The binder covers a largely hydrophobic surface on a restriction endonuclease from Clostridium. The patch runs from the target's N-terminal helix across helices near its C-terminus and onto the loop that follows them, with charged side chains around the rim. The binder is a 78-residue minibinder that lays two helices against it.

Target sequence: MNWRRFEIFSAKLFALTGDYTYEITPKTNDKGKDVILKRRGETVYLECKHHKNKIGREVAQKLCGSMIADNVSSGIIVTLNGANNNCLEYCSKLEKSRIAKISIEVVNLEDLILKCLNLNAYTVYKIAGIPNKYINIS

Starting binder: NLEEDIEDSKEAIKYHKFLLFLFEKMFKKLKKKKKSGKMSKKDARRMKLVEERMGKINAMIEELMKEQKELKKKKKKQ

Computed backbone of the complex, before any changes:
Amino acid sequence: MNWRRFEIFSAKLFALTGDYTYEITPKTNDKGKDVILKRRGETVYLECKHHKNKIGREVAQKLCGSMIADNVSSGIIVTLNGANNNCLEYCSKLEKSRIAKISIEVVNLEDLILKCLNLNAYTVYKIAGIPNKYINIS
Amino acid sequence: NLEEDIEDSKEAIKYHKFLLFLFEKMFKKLKKKKKSGKMSKKDARRMKLVEERMGKINAMIEELMKEQKELKKKKKKQ
């Protein structure tokens, strides 16, 4: 599995569904985030995790650190295998904080596929990187 | 040119297989819910939709593999 393809797919999917522009971070400088999403006055940091095990608190803490350093208040973690309770509790505490004003949303595989199912199949093929000449093969 | 068409076909197959991987992973998750008796009506509807998308993707992969074989045959005859 080419994990760069997963990052690009996620970037395009969230950009399209949320009306963002996107930027994929360089491999040498992607510590703490994989994708930067932007729209009028808003920046969102996105991290993609494909590990077989559920992601833990440390993934959210690392993203939060990058967000604080860059004055970004919104973050997304896309995970194929889910998040453990410690991770979800950490993100919940951030959401409820009156001081931090940091929001990190955990998007699992089900959430990701539901976004795909709400789009027509040809749009999903384009997001996946399929060349236009192959999209309309019946 | 023919070499570009072969490379484009190869890349198209790779991207279809990536997309198939995501939908298959979701299908396996829903299938486990069905076996355990924990499948909601929403889950059943979603499983049907996922299965339909997988079927179309597989059909596209089959057609692309046929096209790739034909392109490679043309290259050998040149």

Nothing here is measured in a lab: the structures are predicted, and each effect is judged by how the prediction scores the interface. Every variant is built on the baseline, meaning the best design so far, and edits always refer to binder positions.

## Variant 1: F21W + L64A

F21W + L64A scores above the starting design. On the binder's first helix, F21 rests against target M1, and the larger tryptophan reaches target W3 as well. On the second helix, alanine keeps the contact that leucine makes with target Y134. Binder L22 and F23 also gain hydrophobic contacts, while binder D8 loses its salt bridge to target K133. The broader ring plausibly helps, though neither edit is tested alone. Both carry forward into the new baseline.

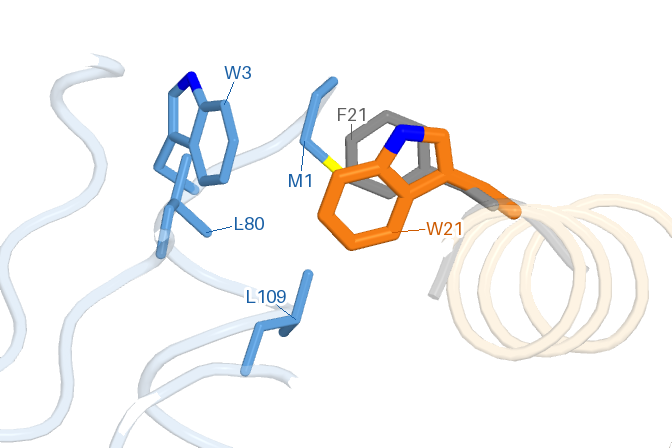
F21W beside target M1, W3, L80 and L109, with the old side chain in gray, the new one in orange and target residues in blue. Here and below, any dashes link polar atoms that lie close in one sampled model; a bond that most other predictions lack is treated as absent in the text.

## Variant 2: W21F + L22V

W21F + L22V is predicted to destabilize the complex severely. The restored phenylalanine has no lasting contact with the target. Binder L22 lies against target F9, L109 and I113, but the shorter valine reaches only I113, and the binder shifts on the surface. Trimming two neighboring side chains at once may loosen this stretch of helix.

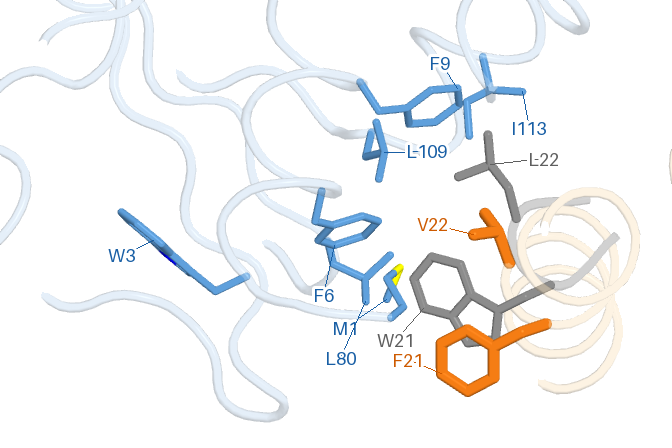
L22V and W21F with target M1, W3, F9, L109 and I113.

## Variant 3: R53L + E67Y

By the score, R53L + E67Y is inferior to the baseline. Binder R53 donates hydrogen bonds to the backbone of target C116, L117 and L119. A leucine side chain cannot do that, and this one only grazes the surface. At binder position 67, tyrosine replaces a salt bridge to target K133 with a hydrogen bond and packing. Either change could account for the drop.

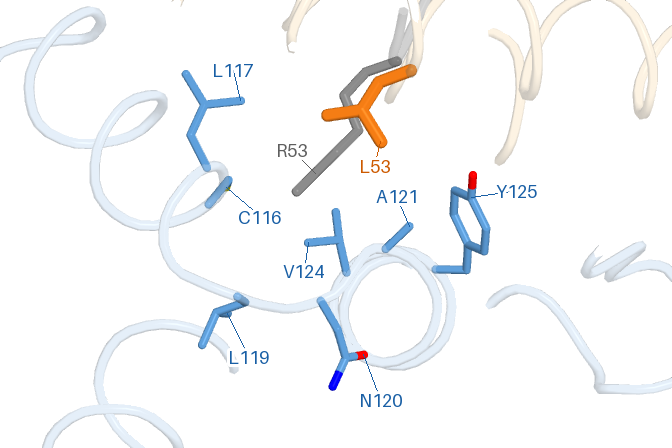
R53L near target C116, L117, L119, A121 and Y125.

## Variant 4: H16F + F23Y

H16F + F23Y is predicted to stabilize the complex. Binder H16 touches target I130 and hydrogen bonds to the backbone of target Y134, whereas phenylalanine gives up the bond and lies against both residues. Binder Y23 stays on target I113 and L117 but leaves C116.

Elsewhere, binder S9 gains a backbone hydrogen bond with target Y134, and binder I57 meets target Y125. Both new rings suit their largely nonpolar partners, and the credit cannot be divided between them. The pair joins the baseline.

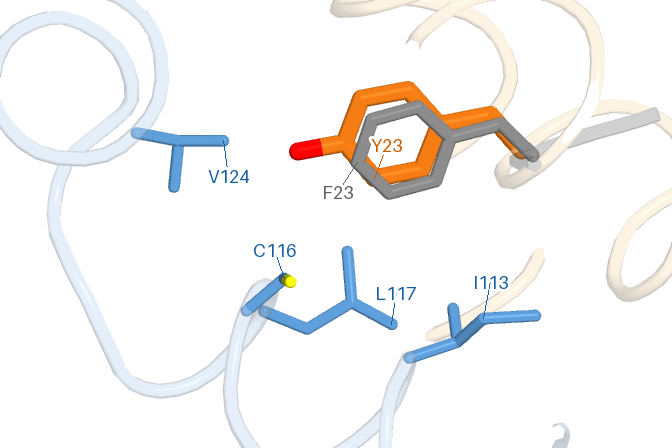
F23Y alongside target I113, C116, L117 and V124.

## Variant 5: F16I + L49M

F16I + L49M scores about level with the baseline and is not kept. Isoleucine still reaches target I130 and Y134, and methionine takes over leucine's contact with target L117. Both sites appear to accept a differently shaped hydrophobic side chain.

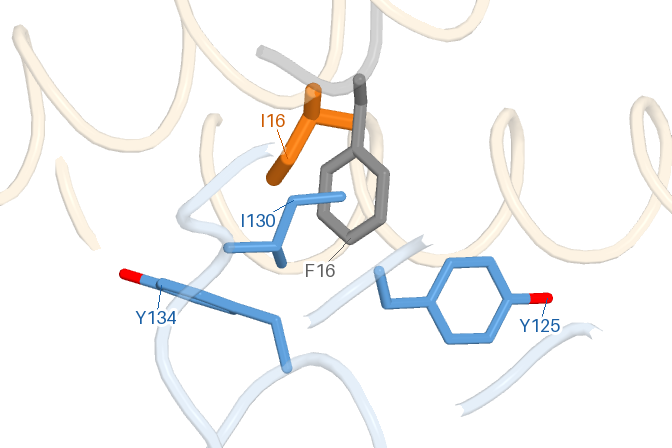
F16I with target Y125, I130 and Y134.

## Variant 6: D5E + F18Y

D5E + F18Y scores below the baseline. Binder F18 nestles among target M1, R5, F6 and F9, and tyrosine retains only M1. Its hydroxyl may be hard to accommodate beside the target's aromatic rings. The longer glutamate at binder position 5 turns a glancing contact with target K133 into a salt bridge, so the lost packing looks the likelier cause.

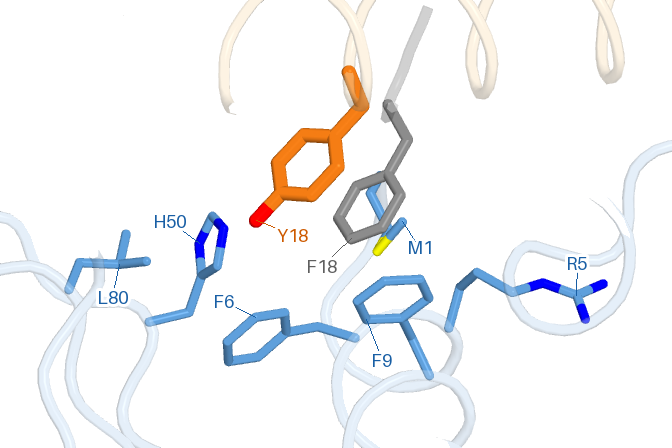
F18Y among target M1, R5, F6 and F9.

## Variant 7: M47L + K56E

With M47L + K56E, the score is essentially unchanged. Neither side chain at binder position 47 engages the target consistently. Binder K56 only brushes target Y125, while glutamate hydrogen bonds to it and touches target I137. These added contacts bring no evident gain, and the baseline stays.

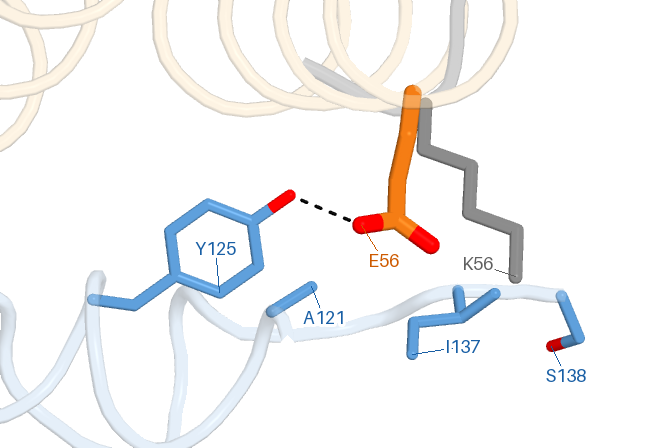
K56E near target A121, Y125, I137 and S138.

## Variant 8: E11D + R53E

E11D + R53E is on a par with the baseline. The shorter aspartate loses the salt bridge to target R5 and touches target P131 instead. Reversing the charge at binder position 53 removes arginine's hydrogen bonds to the target backbone, but glutamate finds a new partner in target Y125. That bond may compensate, or the arginine network may matter less than its appearance suggests.

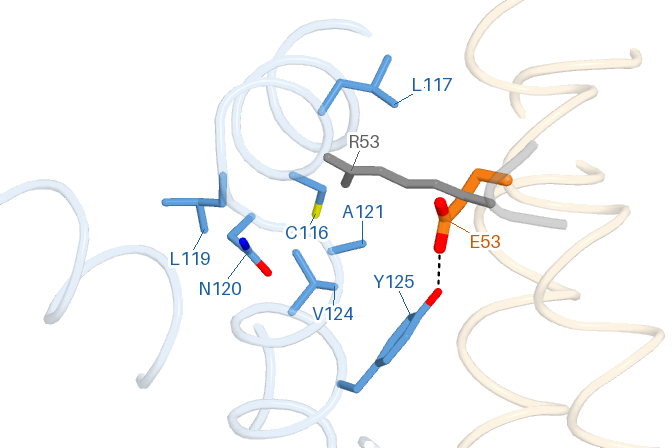
R53E with target C116, L117, L119, A121 and Y125.

## Variant 9: F18T + E67Q

The prediction for F18T + E67Q is a destabilized complex. Small, polar threonine keeps target M1 but loses the ring's contacts with R5, F6 and F9. Glutamine at binder position 67 also loosens the contact with target Y134, and binder K14 comes close to the like-charged target R5. Several things change, but two different replacements of binder F18 now share the same lost packing and a lower score.

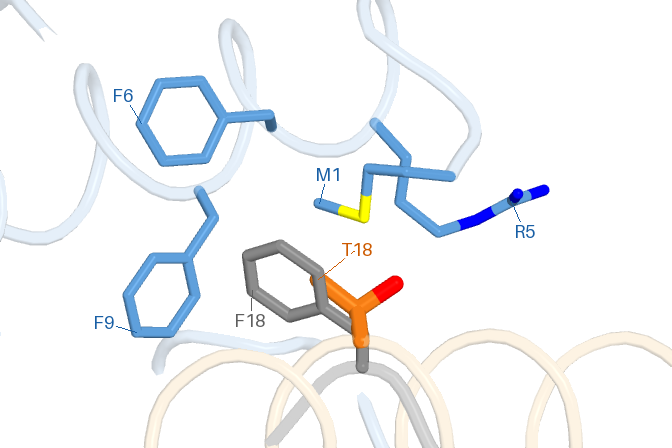
F18T beside target M1, R5, F6 and F9.

## Variant 10: E11D + L22A

E11D + L22A makes little difference to the score. Aspartate again gives up the salt bridge to target R5. Alanine at binder position 22 loses target F9 while staying against L109 and I113. A small nonpolar residue is evidently tolerated here, so lost bulk at this position alone seems not to explain variant 2. The accompanying W21F, or valine's poorer fit to a helix, may matter there.

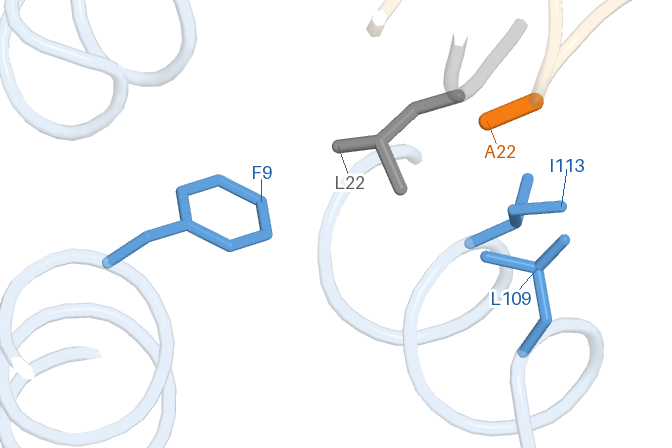
L22A facing target F9, L109 and I113.

## Variant 11: L22E + R53Q

L22E + R53Q falls far below the baseline in score. Glutamate loses target F9 and sets a charge against the hydrophobic target residues L109 and I113. Nearby, binder F18 comes away from target R5, F6 and F9. Glutamine at binder position 53 loses the backbone hydrogen bonds, but so does variant 8 without a drop. The cost of taking a carboxylate out of water at position 22 is therefore the stronger suspect.

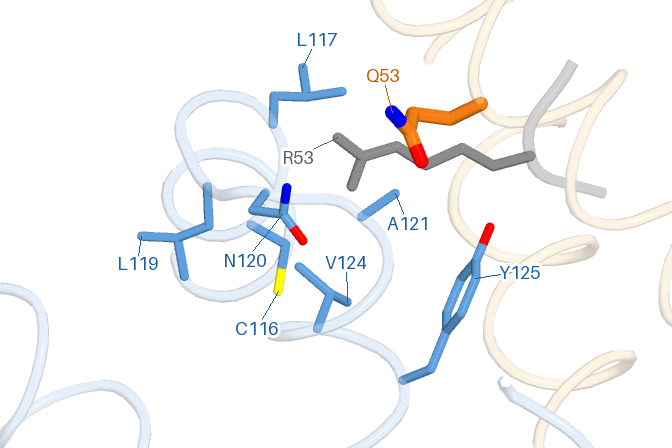
R53Q near target C116, L117, L119, A121 and Y125.

## Variant 12: K25Q + Q68K

K25Q + Q68K leaves the predicted stability about where it is. Glutamine leans on target L109 just as lysine does, which suggests that this contact uses the carbon stem of the side chain more than its charge. Binder position 68 has no persistent target partner in either form.

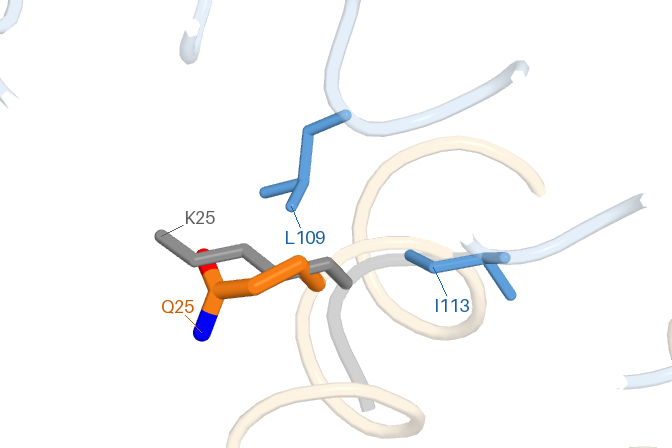
K25Q next to target L109 and I113.

## Variant 13: K14E + M26R

K14E + M26R is inferior by the score. Both edits create salt bridges, binder E14 with target R5 and binder R26 with target E110. However, the existing bridge from binder E11 to target R5 disappears, arginine lacks methionine's contact with target L114, and binder Y23 leaves target I113. The new charge pairs probably fail to repay the lost hydrophobic packing.

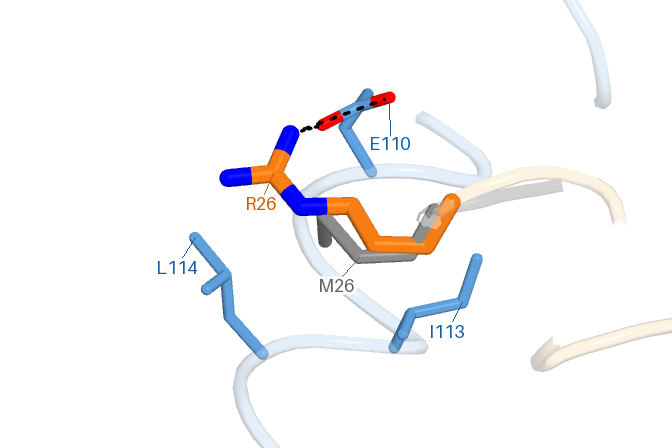
M26R with target E110, I113 and L114.

## Variant 14: L22N + K56L

L22N + K56L is predicted to destabilize the complex greatly. Asparagine holds on to target I113 but loses F9 and L109, while leucine at binder position 56 gains packing against target Y122 and Y125. As in variant 11, a polar group at binder position 22 faces a nonpolar patch. That is the likelier problem, and it suggests that even an uncharged amide fits poorly there.

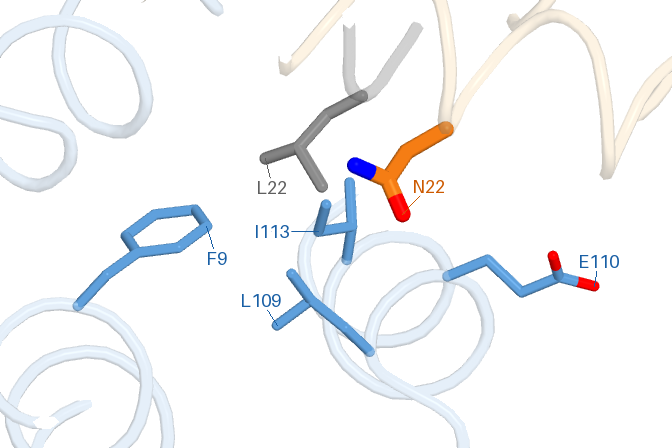
L22N beside target F9, L109, E110 and I113.

## Variant 15: F16S + R53K

F16S + R53K roughly matches the baseline. Serine only skims target I130 and loses Y134. Lysine stays on target L117 without arginine's backbone hydrogen bonds. The contacts do not explain why these losses cost so little, but neither binder F16 nor R53 appears essential.

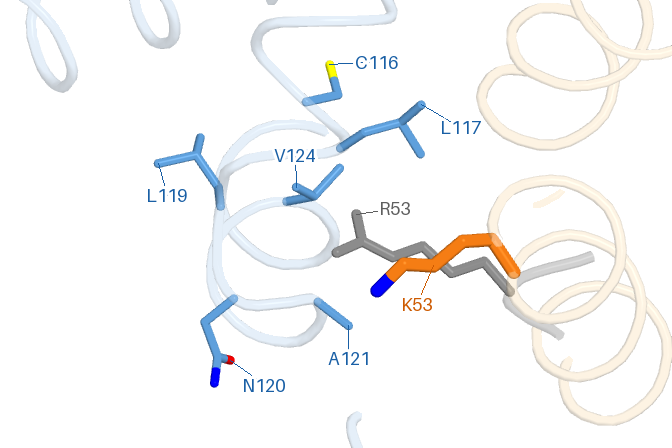
R53K with target C116, L117, L119 and A121.

## Variant 16: D5Y + K29Y

The score holds about steady with D5Y + K29Y. Binder position 5 remains at the fringe of target K133 and Y134 despite the larger ring. At binder position 29, tyrosine keeps lysine's contact with target E110 but cannot form its salt bridge, which suggests that the bridge contributes little.

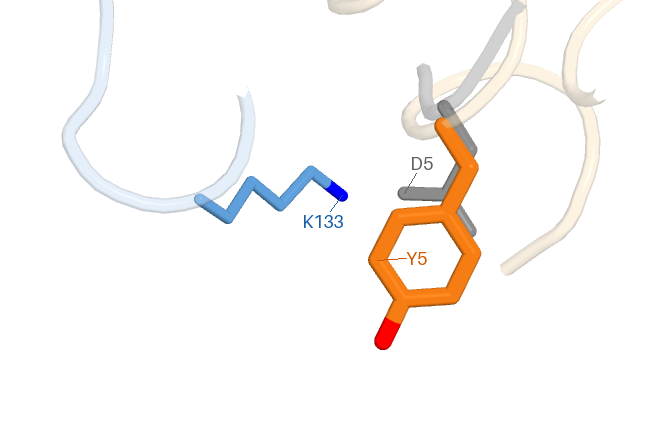
D5Y near target K133.

## Variant 17: K14R + E67D

K14R + E67D scores much like the baseline. Where lysine hardly reaches target R5, arginine lies against it, bringing two positive charges together. Aspartate keeps the packing on target Y134 and adds a hydrogen bond to it, plus a salt bridge to target K133. The effects may cancel, or each may be small.

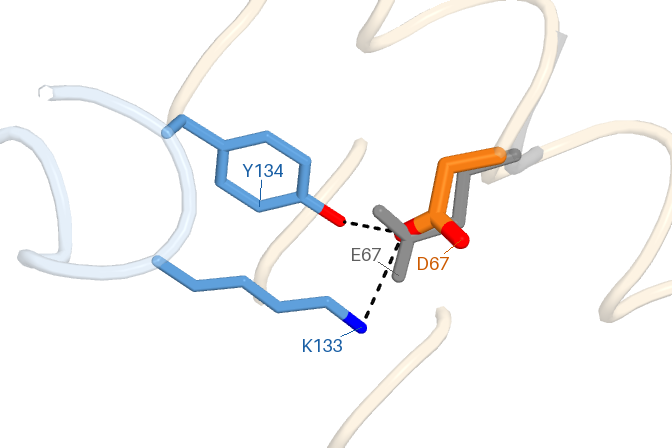
E67D alongside target K133 and Y134.

## The final design

The best design is variant 4, which carries H16F + F21W + F23Y + L64A and scores far above the start. Its interface is predicted with confidence, though whether it really binds is unknown.

Final binder: NLEEDIEDSKEAIKYFKFLLWLYEKMFKKLKKKKKSGKMSKKDARRMKLVEERMGKINAMIEEAMKEQKELKKKKKKQ

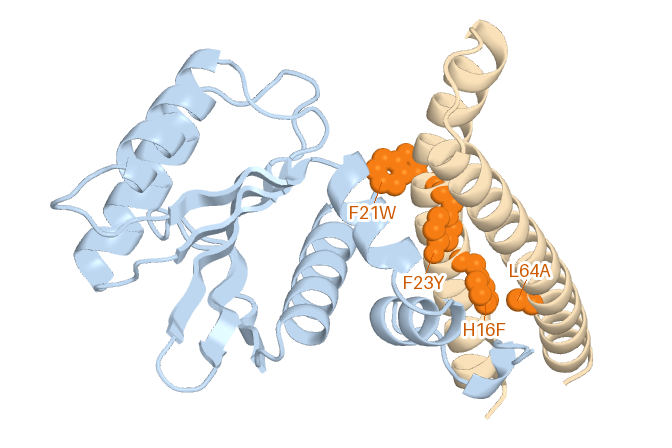
The whole final complex, with the target in pale blue, the binder in pale orange and side chains that differ from the start as orange spheres.

## What this target wants from a binder

The predictions favor a continuous hydrophobic face on the binder's first helix. Because the edits come in pairs, the role of each position is an inference. The clearest preferences are phenylalanine at binder position 18, against target M1, R5, F6 and F9, and a nonpolar residue at position 22, against target F9, L109 and I113. Leucine reaches all of that patch, though alanine is tolerated. Binder W21, Y23 and M26 extend the face from target M1 to L117. Binder Y15 and L19 also lie in the interface, as do I57 and M60 on the second helix, but no variant tests them.

There is more freedom at binder positions 16 and 53, and around the rim at 25, 29 and 56. No variant that introduces a salt bridge at an edited position scores above its baseline. The predictions argue against tyrosine or threonine at binder position 18, polar or charged residues at 22, shrinking 21 and 22 together, and trading the hydrophobic packing at 26 for a charge pair.